Reworking a minibinder for the ribonuclease P protein component

The target is the ribonuclease P protein component from a member of the Actinomycetota, and the binder is a 78-residue minibinder.

Target sequence: MLPPDARLRRPSDFSDVMRRGPGRGRGAAPALVVHARLLPAEPADAPSPLPPVRVGFAVPKAVGGAVVRNLVRRRLRELSRQRLPGWPPGASLVVRALPPAAGAGWDELGAQLDAAAGAALRRASVPRGAGVP
Starting binder, the first template: SEEELQLYMHLFEAAVTRAKVLEGIKNIEEAYDKAEEYYEELVKKYESGELEILEDENGNKYIIIGPNLKHELDFSNQ

The predicted pose of the binder on its target:
Amino acid sequence: MLPPDARLRRPSDFSDVMRRGPGRGRGAAPALVVHARLLPAEPADAPSPLPPVRVGFAVPKAVGGAVVRNLVRRRLRELSRQRLPGWPPGASLVVRALPPAAGAGWDELGAQLDAAAGAALRRASVPRGAGVP
Amino acid sequence: SEEELQLYMHLFEAAVTRAKVLEGIKNIEEAYDKAEEYYEELVKKYESGELEILEDENGNKYIIIGPNLKHELDFSNQ
Repeated sequence: MLPPDARLRRPSDFSDVMRRGPGRGRGAAPALVVHARLLPAEPADAPSPLPPVRVGFAVPKAVGGAVVRNLVRRRLRELSRQRLPGWPPGASLVVRALPPAAGAGWDELGAQLDAAAGAALRRASVPRGAGVP
Repeated sequence: SEEELQLYMHLFEAAVTRAKVLEGIKNIEEAYDKAEEYYEELVKKYESGELEILEDENGNKYIIIGPNLKHELDFSNQ
């Protein structure tokens, strides 16, 4: 299970990830989309360290019935728990399931999470100005 | 609260539906870019008390996201 301090639970934290702005990125795969917010690298004189990684999950009704959605959510939580050490401190991620997640196998879902999270985090680490395509 | 977190997740889902269905945006990156814009509108309305949350005869809550287009707010399954 995901540790309590790695859970993205507050509505304001969710909105911070989902809104436009610097330090945000999105990555898509067939079964899921990852939205990421990455705080800038900590300056050497910062008074406190970056927070641990936080992850939230959205499994909408389009994915399936309640039994299916609960299964997909549990799989995405465990896959994310396994990847927490590899994700940078100061990252907040929202993993949003798409309808193909209902039929995806464990290895497939994990590979897609890696691809989507990697893309989201790379894009979140690039400085963004107004009008950047 | 968990219910309020689920509400914000529904606002983003509604924004994606609006972009895909109402605006007819087929490119996924463009749809999600537009959805981010709609999400900010919905959040502002909700937080200012201007978002009208409606209820049908069975107690199901929903919002109107366009002509003949509603998004159901279901808090039982997150």

Every structure and every verdict on binding here is computed; none of it has been measured.

Is L5E, paired with E37Q, a gain-of-affinity change? The binder's Leu5, on helix 1, packs on the target's Arg9 and Phe14, while Glu37, on helix 2, only grazes the target's Arg20. No, the pair is predicted to reduce affinity, and by a large margin, so the template stands. The model finds no placement it trusts for either new residue. A likely reason is that a charged side chain is a poor stand-in for leucine against Phe14, though the loss of Glu37's charge may also matter.

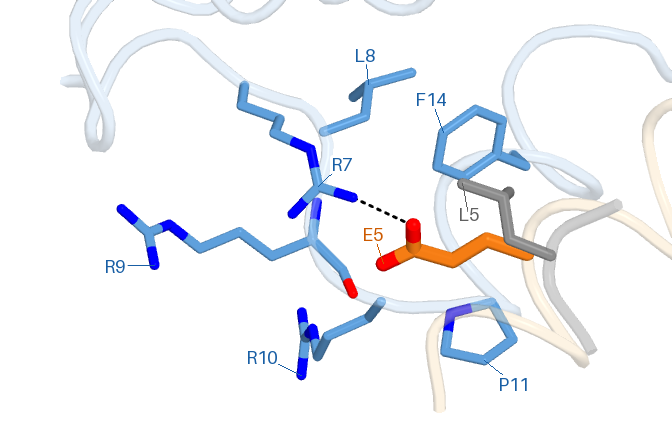
Close-up of L5E, with the old side chain gray, the new one orange and the target's residues, including Arg9 and Phe14, blue. These views use one predicted model apiece and draw its polar contacts as dashes; the discussion ignores those that don't recur across predictions.

Suppose F12D and N77Y were present. Would this binder become a poorer binder of the target? Phe12, on helix 1, sits among the target's Phe14, Met18, His35 and Arg96. Asn77, in the C-terminal loop, offers a backbone hydrogen bond to the target's Arg73. Yes, a much poorer one, by prediction, and the template is kept. Neither new residue has a reliable modelled position. Aspartate is small and charged where phenylalanine offered a broad nonpolar ring, which probably hurts, but N77Y can't be cleared of blame.

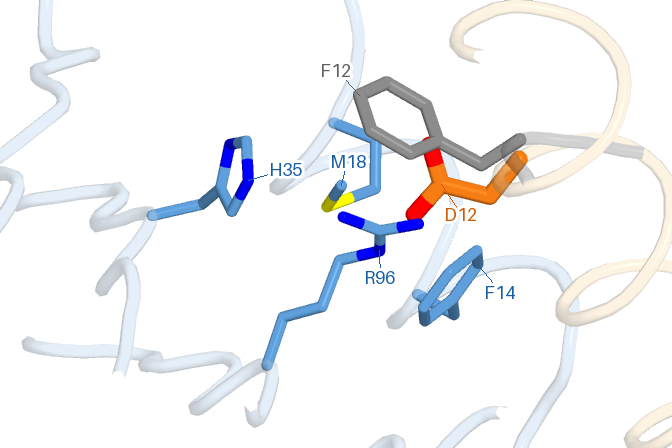
Close-up of F12D, laid onto the earlier design's pose, with the target's Phe14, Met18, His35 and Arg96.

Predict the consequence of F12Y, Y39F and K44E for target engagement. Phe12 has the contacts just described. Tyr39, on helix 2, packs on the target's Phe14, Ser15 and Met18 and hydrogen-bonds to Ser15. Lys44 has no lasting contact. Probably much weaker engagement, so nothing carries over. No dependable pose emerges, so the contacts can't say which of the three is responsible. One possibility is that Tyr12 brings a polar hydroxyl into a mostly nonpolar spot.

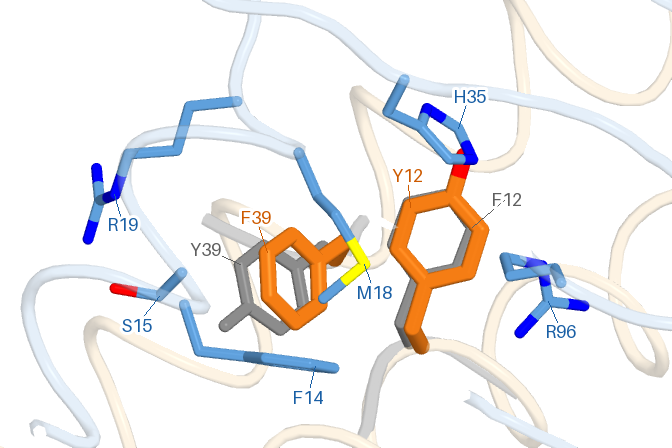
Close-up of F12Y and Y39F, with target residues including Phe14, Ser15, Met18 and His35.

Is Y32D, made together with P67G, a gain-of-affinity change? Tyr32, on helix 2, packs on the target's Arg26, Val33 and His35 and hydrogen-bonds to Arg96. Pro67 lies in a loop away from the target. Yes, affinity is predicted to improve, and both substitutions enter the template. Asp32 now forms salt bridges with Arg26 and Arg96, while Gly67 still touches nothing and Asn77 loses its hydrogen bond to Arg73. A negative charge between two arginines plausibly explains the gain, although P67G was never tested apart from it.

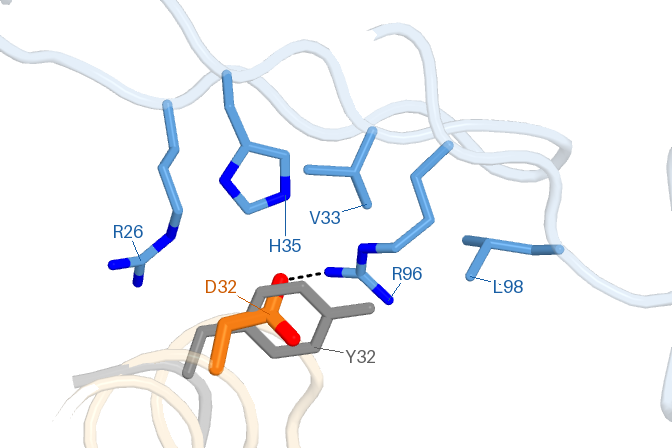
Close-up of Y32D, with the target's Arg26, Val33, His35 and Arg96.

Suppose E29L and D33T were present. Would the binder become a poorer one? Both positions are on helix 2. Glu29 forms salt bridges with the target's Arg26 and Arg123, plus a backbone hydrogen bond to Arg26. Asp33 pairs with Arg26 and has a backbone hydrogen bond to Arg20. Yes, a far poorer one, the model expects, and the template is unchanged. Neither replacement gets a settled position. Together they remove two negative charges facing arginines, a likely cost that can't be divided between them.

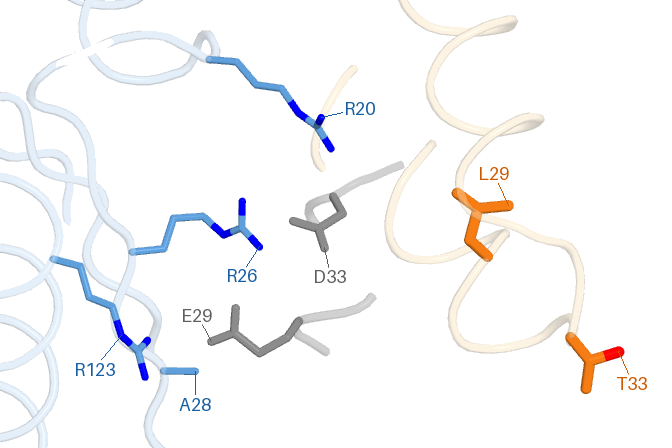
Close-up of E29L and D33T, laid onto the earlier design's pose, with the target's Arg20, Arg26 and Arg123.

Predict the consequence of F12K with Y39F. Phe12 still packs on the target's Phe14, Met18, His35 and Arg96, and Tyr39 still holds Phe14, Ser15 and Met18. Probably much weaker engagement, and the template remains as it was. Again the model offers no trustworthy pose. Lysine gives up the aromatic ring and adds a positive charge near the target's Arg96, a plausible source of trouble, but Y39F came along too.

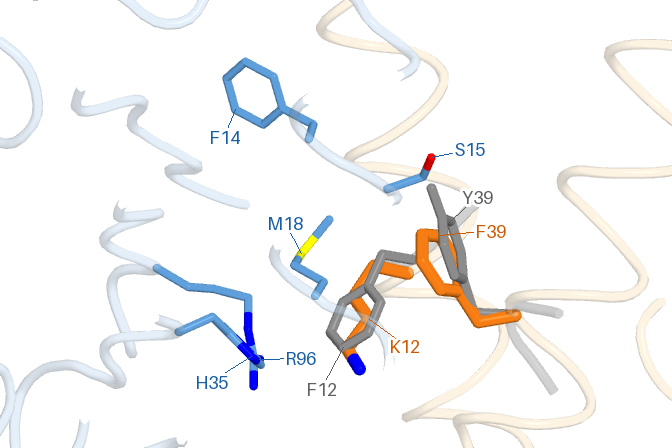
Close-up of F12K and Y39F, with the target's Phe14, Ser15, Met18, His35 and Arg96.

Is the trio E4P, E36D and E72W a gain-of-affinity change? Glu4, on helix 1, packs on the target's Pro11. Glu36, on helix 2, forms salt bridges with Arg20 and Arg26, and Glu72, on a strand, forms one with Lys61. No, it is predicted to reduce affinity heavily, so all three are dropped. Their new contacts can't be read with confidence. Proline tends to disrupt helices and tryptophan can't replace Glu72's charge; either could contribute.

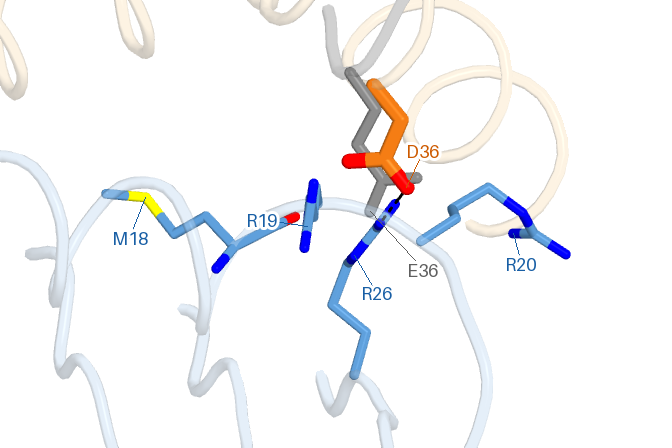
Close-up of E36D, with the target's Met18, Arg19, Arg20 and Arg26.

Suppose F12I, E13L and D33E were present. Would this be a poorer binder? Phe12 has its usual aromatic and nonpolar surroundings. Glu13, on helix 1, packs on the target's Pro60 and hydrogen-bonds through its side chain to the backbone of Lys61. Asp33 pairs with Arg26. Yes, a much poorer one in the prediction, and the template holds. No reliable contacts replace the old ones. Isoleucine is nonpolar but has no ring, and leucine can't make Glu13's hydrogen bond, so either may be at fault.

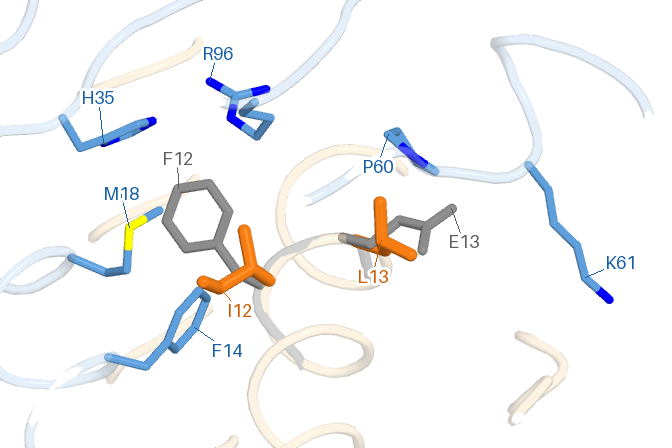
Close-up of F12I and E13L, laid onto the earlier design's pose, with the target's Phe14, His35, Pro60 and Lys61.

Predict the consequence of L5Q and Q78L. Leu5 packs on the target's Arg9, Pro11 and Phe14, and Gln78, near the C-terminus, lightly touches Asn70 and Arg73. Probably far weaker engagement, so the template is retained. This time the pose is readable. Gln5 keeps Pro11 and Phe14 and gains a hydrogen bond to the backbone of Leu8, but Phe12 and Tyr39 both lose their packing on Phe14. Leu78 touches nothing steadily. Polar glutamine may suit this nonpolar patch less well than leucine.

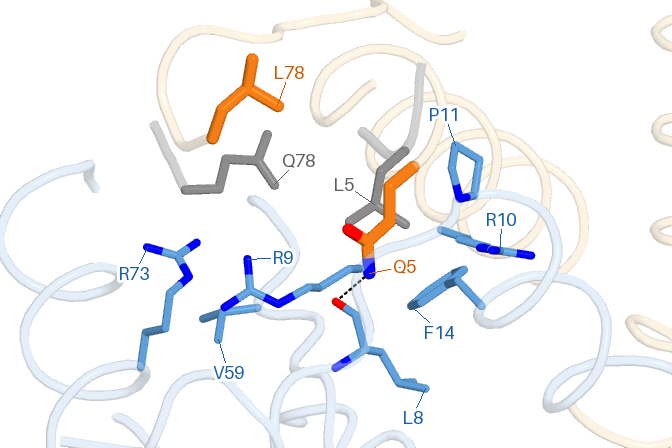
Close-up of L5Q and Q78L, with target residues including Leu8, Pro11, Phe14 and Arg73.

Is the combination D33E, E36Y and Y39F a gain-of-affinity change? Asp33 pairs with the target's Arg26 and has a backbone hydrogen bond to Arg20. Glu36 pairs with Arg20 and Arg26. Tyr39 packs on Phe14, Ser15 and Met18 and hydrogen-bonds to Ser15. Yes, affinity is predicted to improve, and all three join the template. Glu33 now pairs with Arg20. Tyr36 packs on Met18, Arg19, Arg20 and His35 and hydrogen-bonds to His35, while Phe39 keeps the packing without the hydrogen bond. The broader contact of Tyr36 is a plausible contributor, but the three aren't separated.

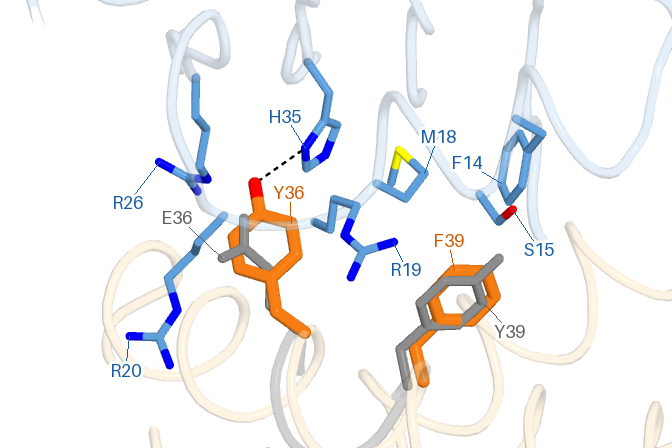
Close-up of E36Y and Y39F, with target residues including Phe14, Met18, Arg20 and His35.

Suppose I28Q and E72D were present. Would the binder be a poorer one? Ile28, on helix 2, has a backbone hydrogen bond to the target's Arg26, and Glu72 pairs with Lys61. No, about as good as before, by prediction, so the template doesn't change. Gln28 packs on Leu98 instead, and Asp72 keeps the salt bridge to Lys61, as its matching charge would suggest. Glu13 loses its hydrogen bond to Lys61's backbone.

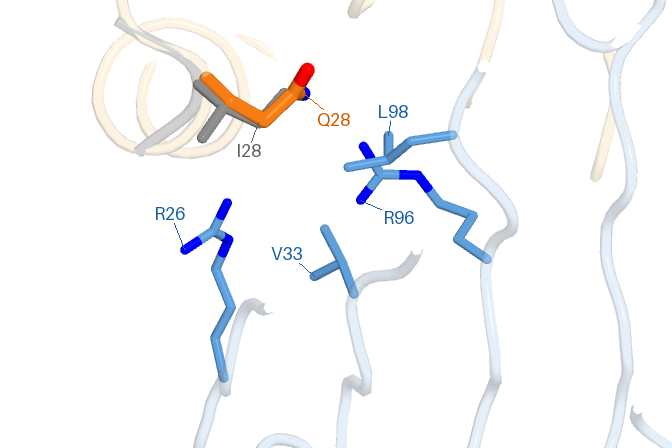
Close-up of I28Q, with the target's Arg26, Val33, Arg96 and Leu98.

Predict the consequence of M9E, I28E and D74P. Met9, on helix 1, packs on the target's Phe14, Phe57 and Ala58. Ile28 has its backbone bond to Arg26, and Asp74, in a loop, pairs with Arg69. Probably much weaker engagement, and none of them is adopted. The model can't place the new residues securely. A charge at position 9 would face a nonpolar patch, and proline can't form Asp74's salt bridge, so there are at least two suspects.

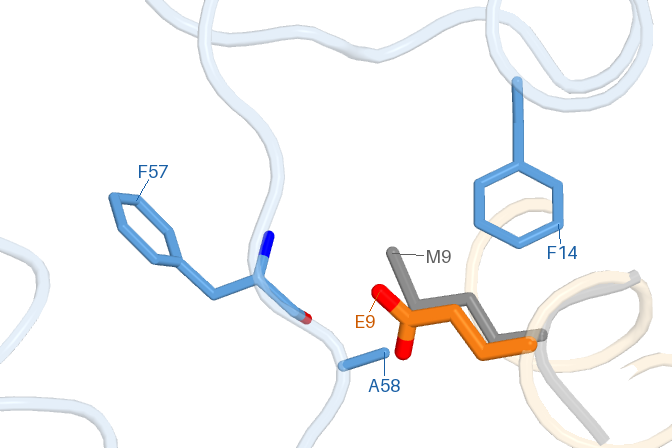
Close-up of M9E, laid onto the earlier design's pose, with the target's Phe14, Phe57 and Ala58.

Is E4M, alongside I28S, a gain-of-affinity change? Glu4 packs on the target's Pro11, and Ile28 makes its backbone hydrogen bond to Arg26. No, affinity is predicted to be essentially unchanged, and the template stays. Met4 touches Pro11 only lightly, Ser28 still hydrogen-bonds to Arg26, and Glu13 loses its bond to Lys61's backbone. Neither position appears to depend strictly on its original side chain.

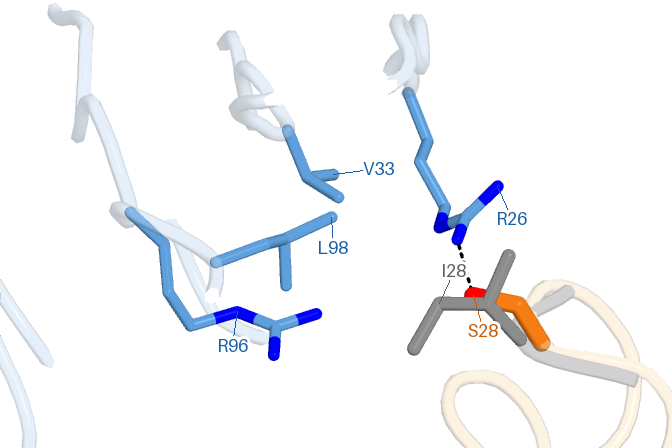
Close-up of I28S, with the target's Arg26, Val33, Arg96 and Leu98.

Suppose E33Y and E72H were present. Would this binder become a poorer one? Glu33 pairs with the target's Arg20, and Glu72 with Lys61. Yes, a far poorer one, the prediction says, so both glutamates stay. No new contact can be trusted. Both substitutions remove a negative charge that faces a positive residue, which likely costs something, in unknown shares.

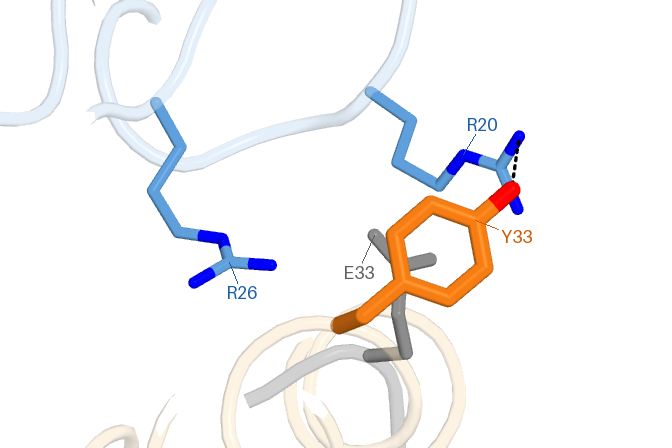
Close-up of E33Y, with the target's Arg20 and Arg26.

Predict the consequence of E4I and K44E. Glu4 packs on the target's Pro11, and Lys44 has no steady contact. Probably much weaker engagement, leaving the template alone. The contacts don't explain this: the pose is unreliable, and the old residues were doing little at the interface.

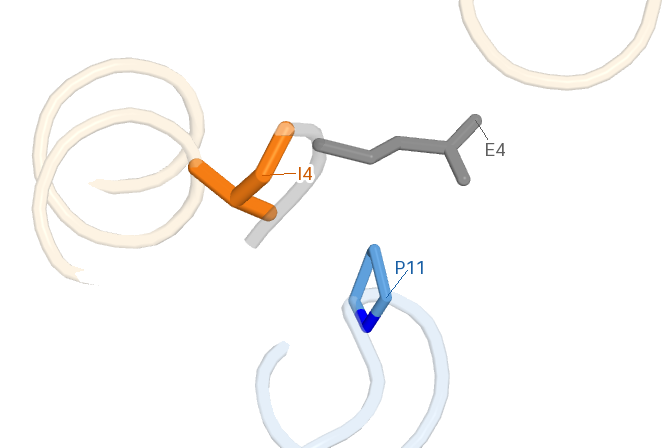
Close-up of E4I, with the target's Pro11.

Is the set Y8T, I28A and E72K a gain-of-affinity change? Tyr8, on helix 1, packs on the target's Pro11, Phe14 and Ser15. Ile28 has its backbone bond to Arg26, and Glu72 pairs with Lys61. No, it is predicted to reduce affinity sharply, so it is set aside. The binder shifts. Thr8 keeps Pro11 and Phe14 and hydrogen-bonds to Arg9's backbone, but Ala28 and Lys72 hold nothing steadily, and Phe12 loses Phe14. New contacts from Glu33 and Tyr36 to Arg26 don't compensate. Losing tyrosine's ring and placing Lys72 near Lys61 are both plausible causes.

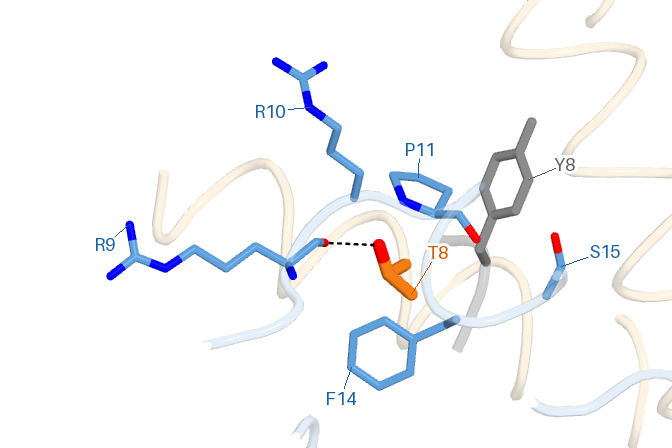
Close-up of Y8T, with the target's Arg9, Pro11, Phe14 and Ser15.

Suppose S1Y, F12I and E13I were present. Would the binder be a poorer one? Ser1 brushes the target's Arg9 and Pro11, Phe12 packs on Phe14, Met18, His35 and Arg96, and Glu13 holds Pro60 and Lys61's backbone. Yes, a much poorer one, as modelled, and the template is kept. No secure pose appears. Losing Phe12's ring and Glu13's hydrogen-bonding group may both count.

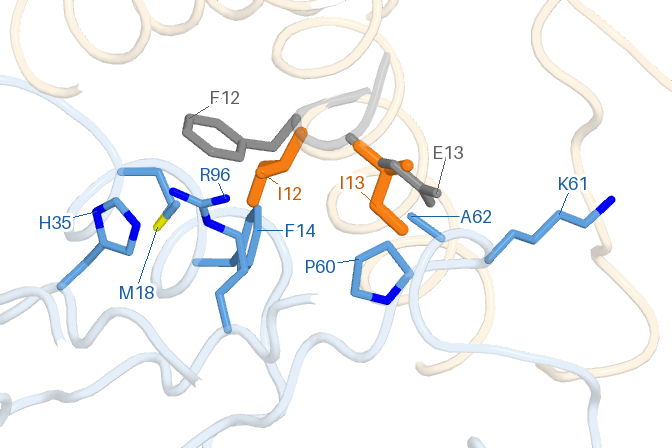
Close-up of F12I and E13I, laid onto the earlier design's pose, with the target's Phe14, His35, Pro60 and Lys61.

Predict the consequence of E13D, E29G and E33L. Glu13 has the contacts just named, Glu29 packs on the target's Arg26, and Glu33 pairs with Arg20. Probably far weaker engagement, so the template is untouched. The new residues have no dependable placement. Two of the three substitutions remove negative charge near arginines, a likely part of the problem, while E13D keeps its charge on a shorter side chain.

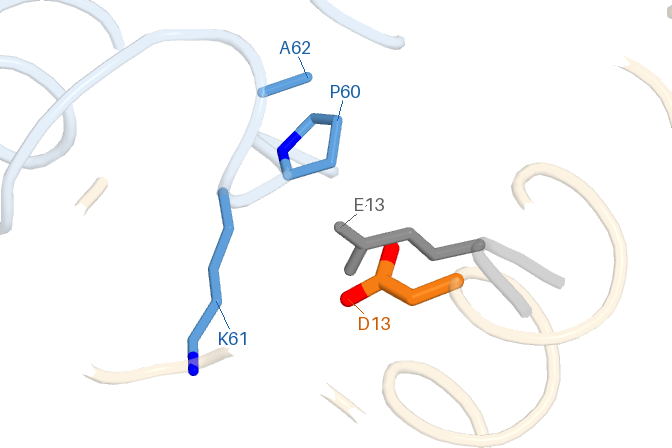
Close-up of E13D, laid onto the earlier design's pose, with the target's Pro60, Lys61 and Ala62.

The best design overall carries Y32D, P67G, D33E, E36Y and Y39F, and is predicted to bind far better than the starting binder.

Best design: SEEELQLYMHLFEAAVTRAKVLEGIKNIEEADEKAYEYFEELVKKYESGELEILEDENGNKYIIIGGNLKHELDFSNQ

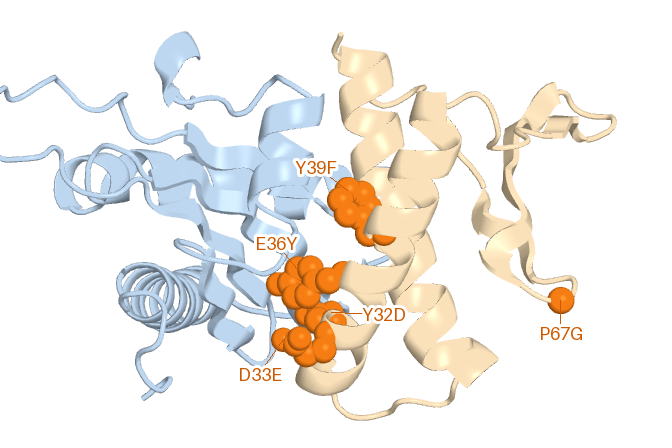
The whole final complex, with the target pale blue, the binder pale orange and the side chains that differ from the start shown as orange spheres.

What does this target want from a binder? On helix 1, the predictions favor a nonpolar or aromatic face: Leu5, Tyr8, Met9 and Phe12 against the target's Pro11, Phe14, Met18 and Ala58. Phe12 is the most tested, and aspartate, tyrosine, lysine and isoleucine all appear only in losing rounds, though always with other substitutions. Glu13 is also best left alone.

On helix 2, they favor acids facing the target's arginines: Asp32 toward Arg26 and Arg96, and Asp or Glu at 33, near Arg20 and Arg26. Glu29 looks worth keeping too. Position 36 is different, since tyrosine sits there in the best design, and position 39 accepts phenylalanine. At 72, an acid suits Lys61, and aspartate seems to serve as well as glutamate.

Positions 4 and 28 allow some freedom: methionine at 4, and glutamine or serine at 28, leave predicted binding about level. The patterns to avoid are charge on the nonpolar face of helix 1 and loss of acids opposite arginine or lysine. Most substitutions were tested in company, so these are leanings, not proofs.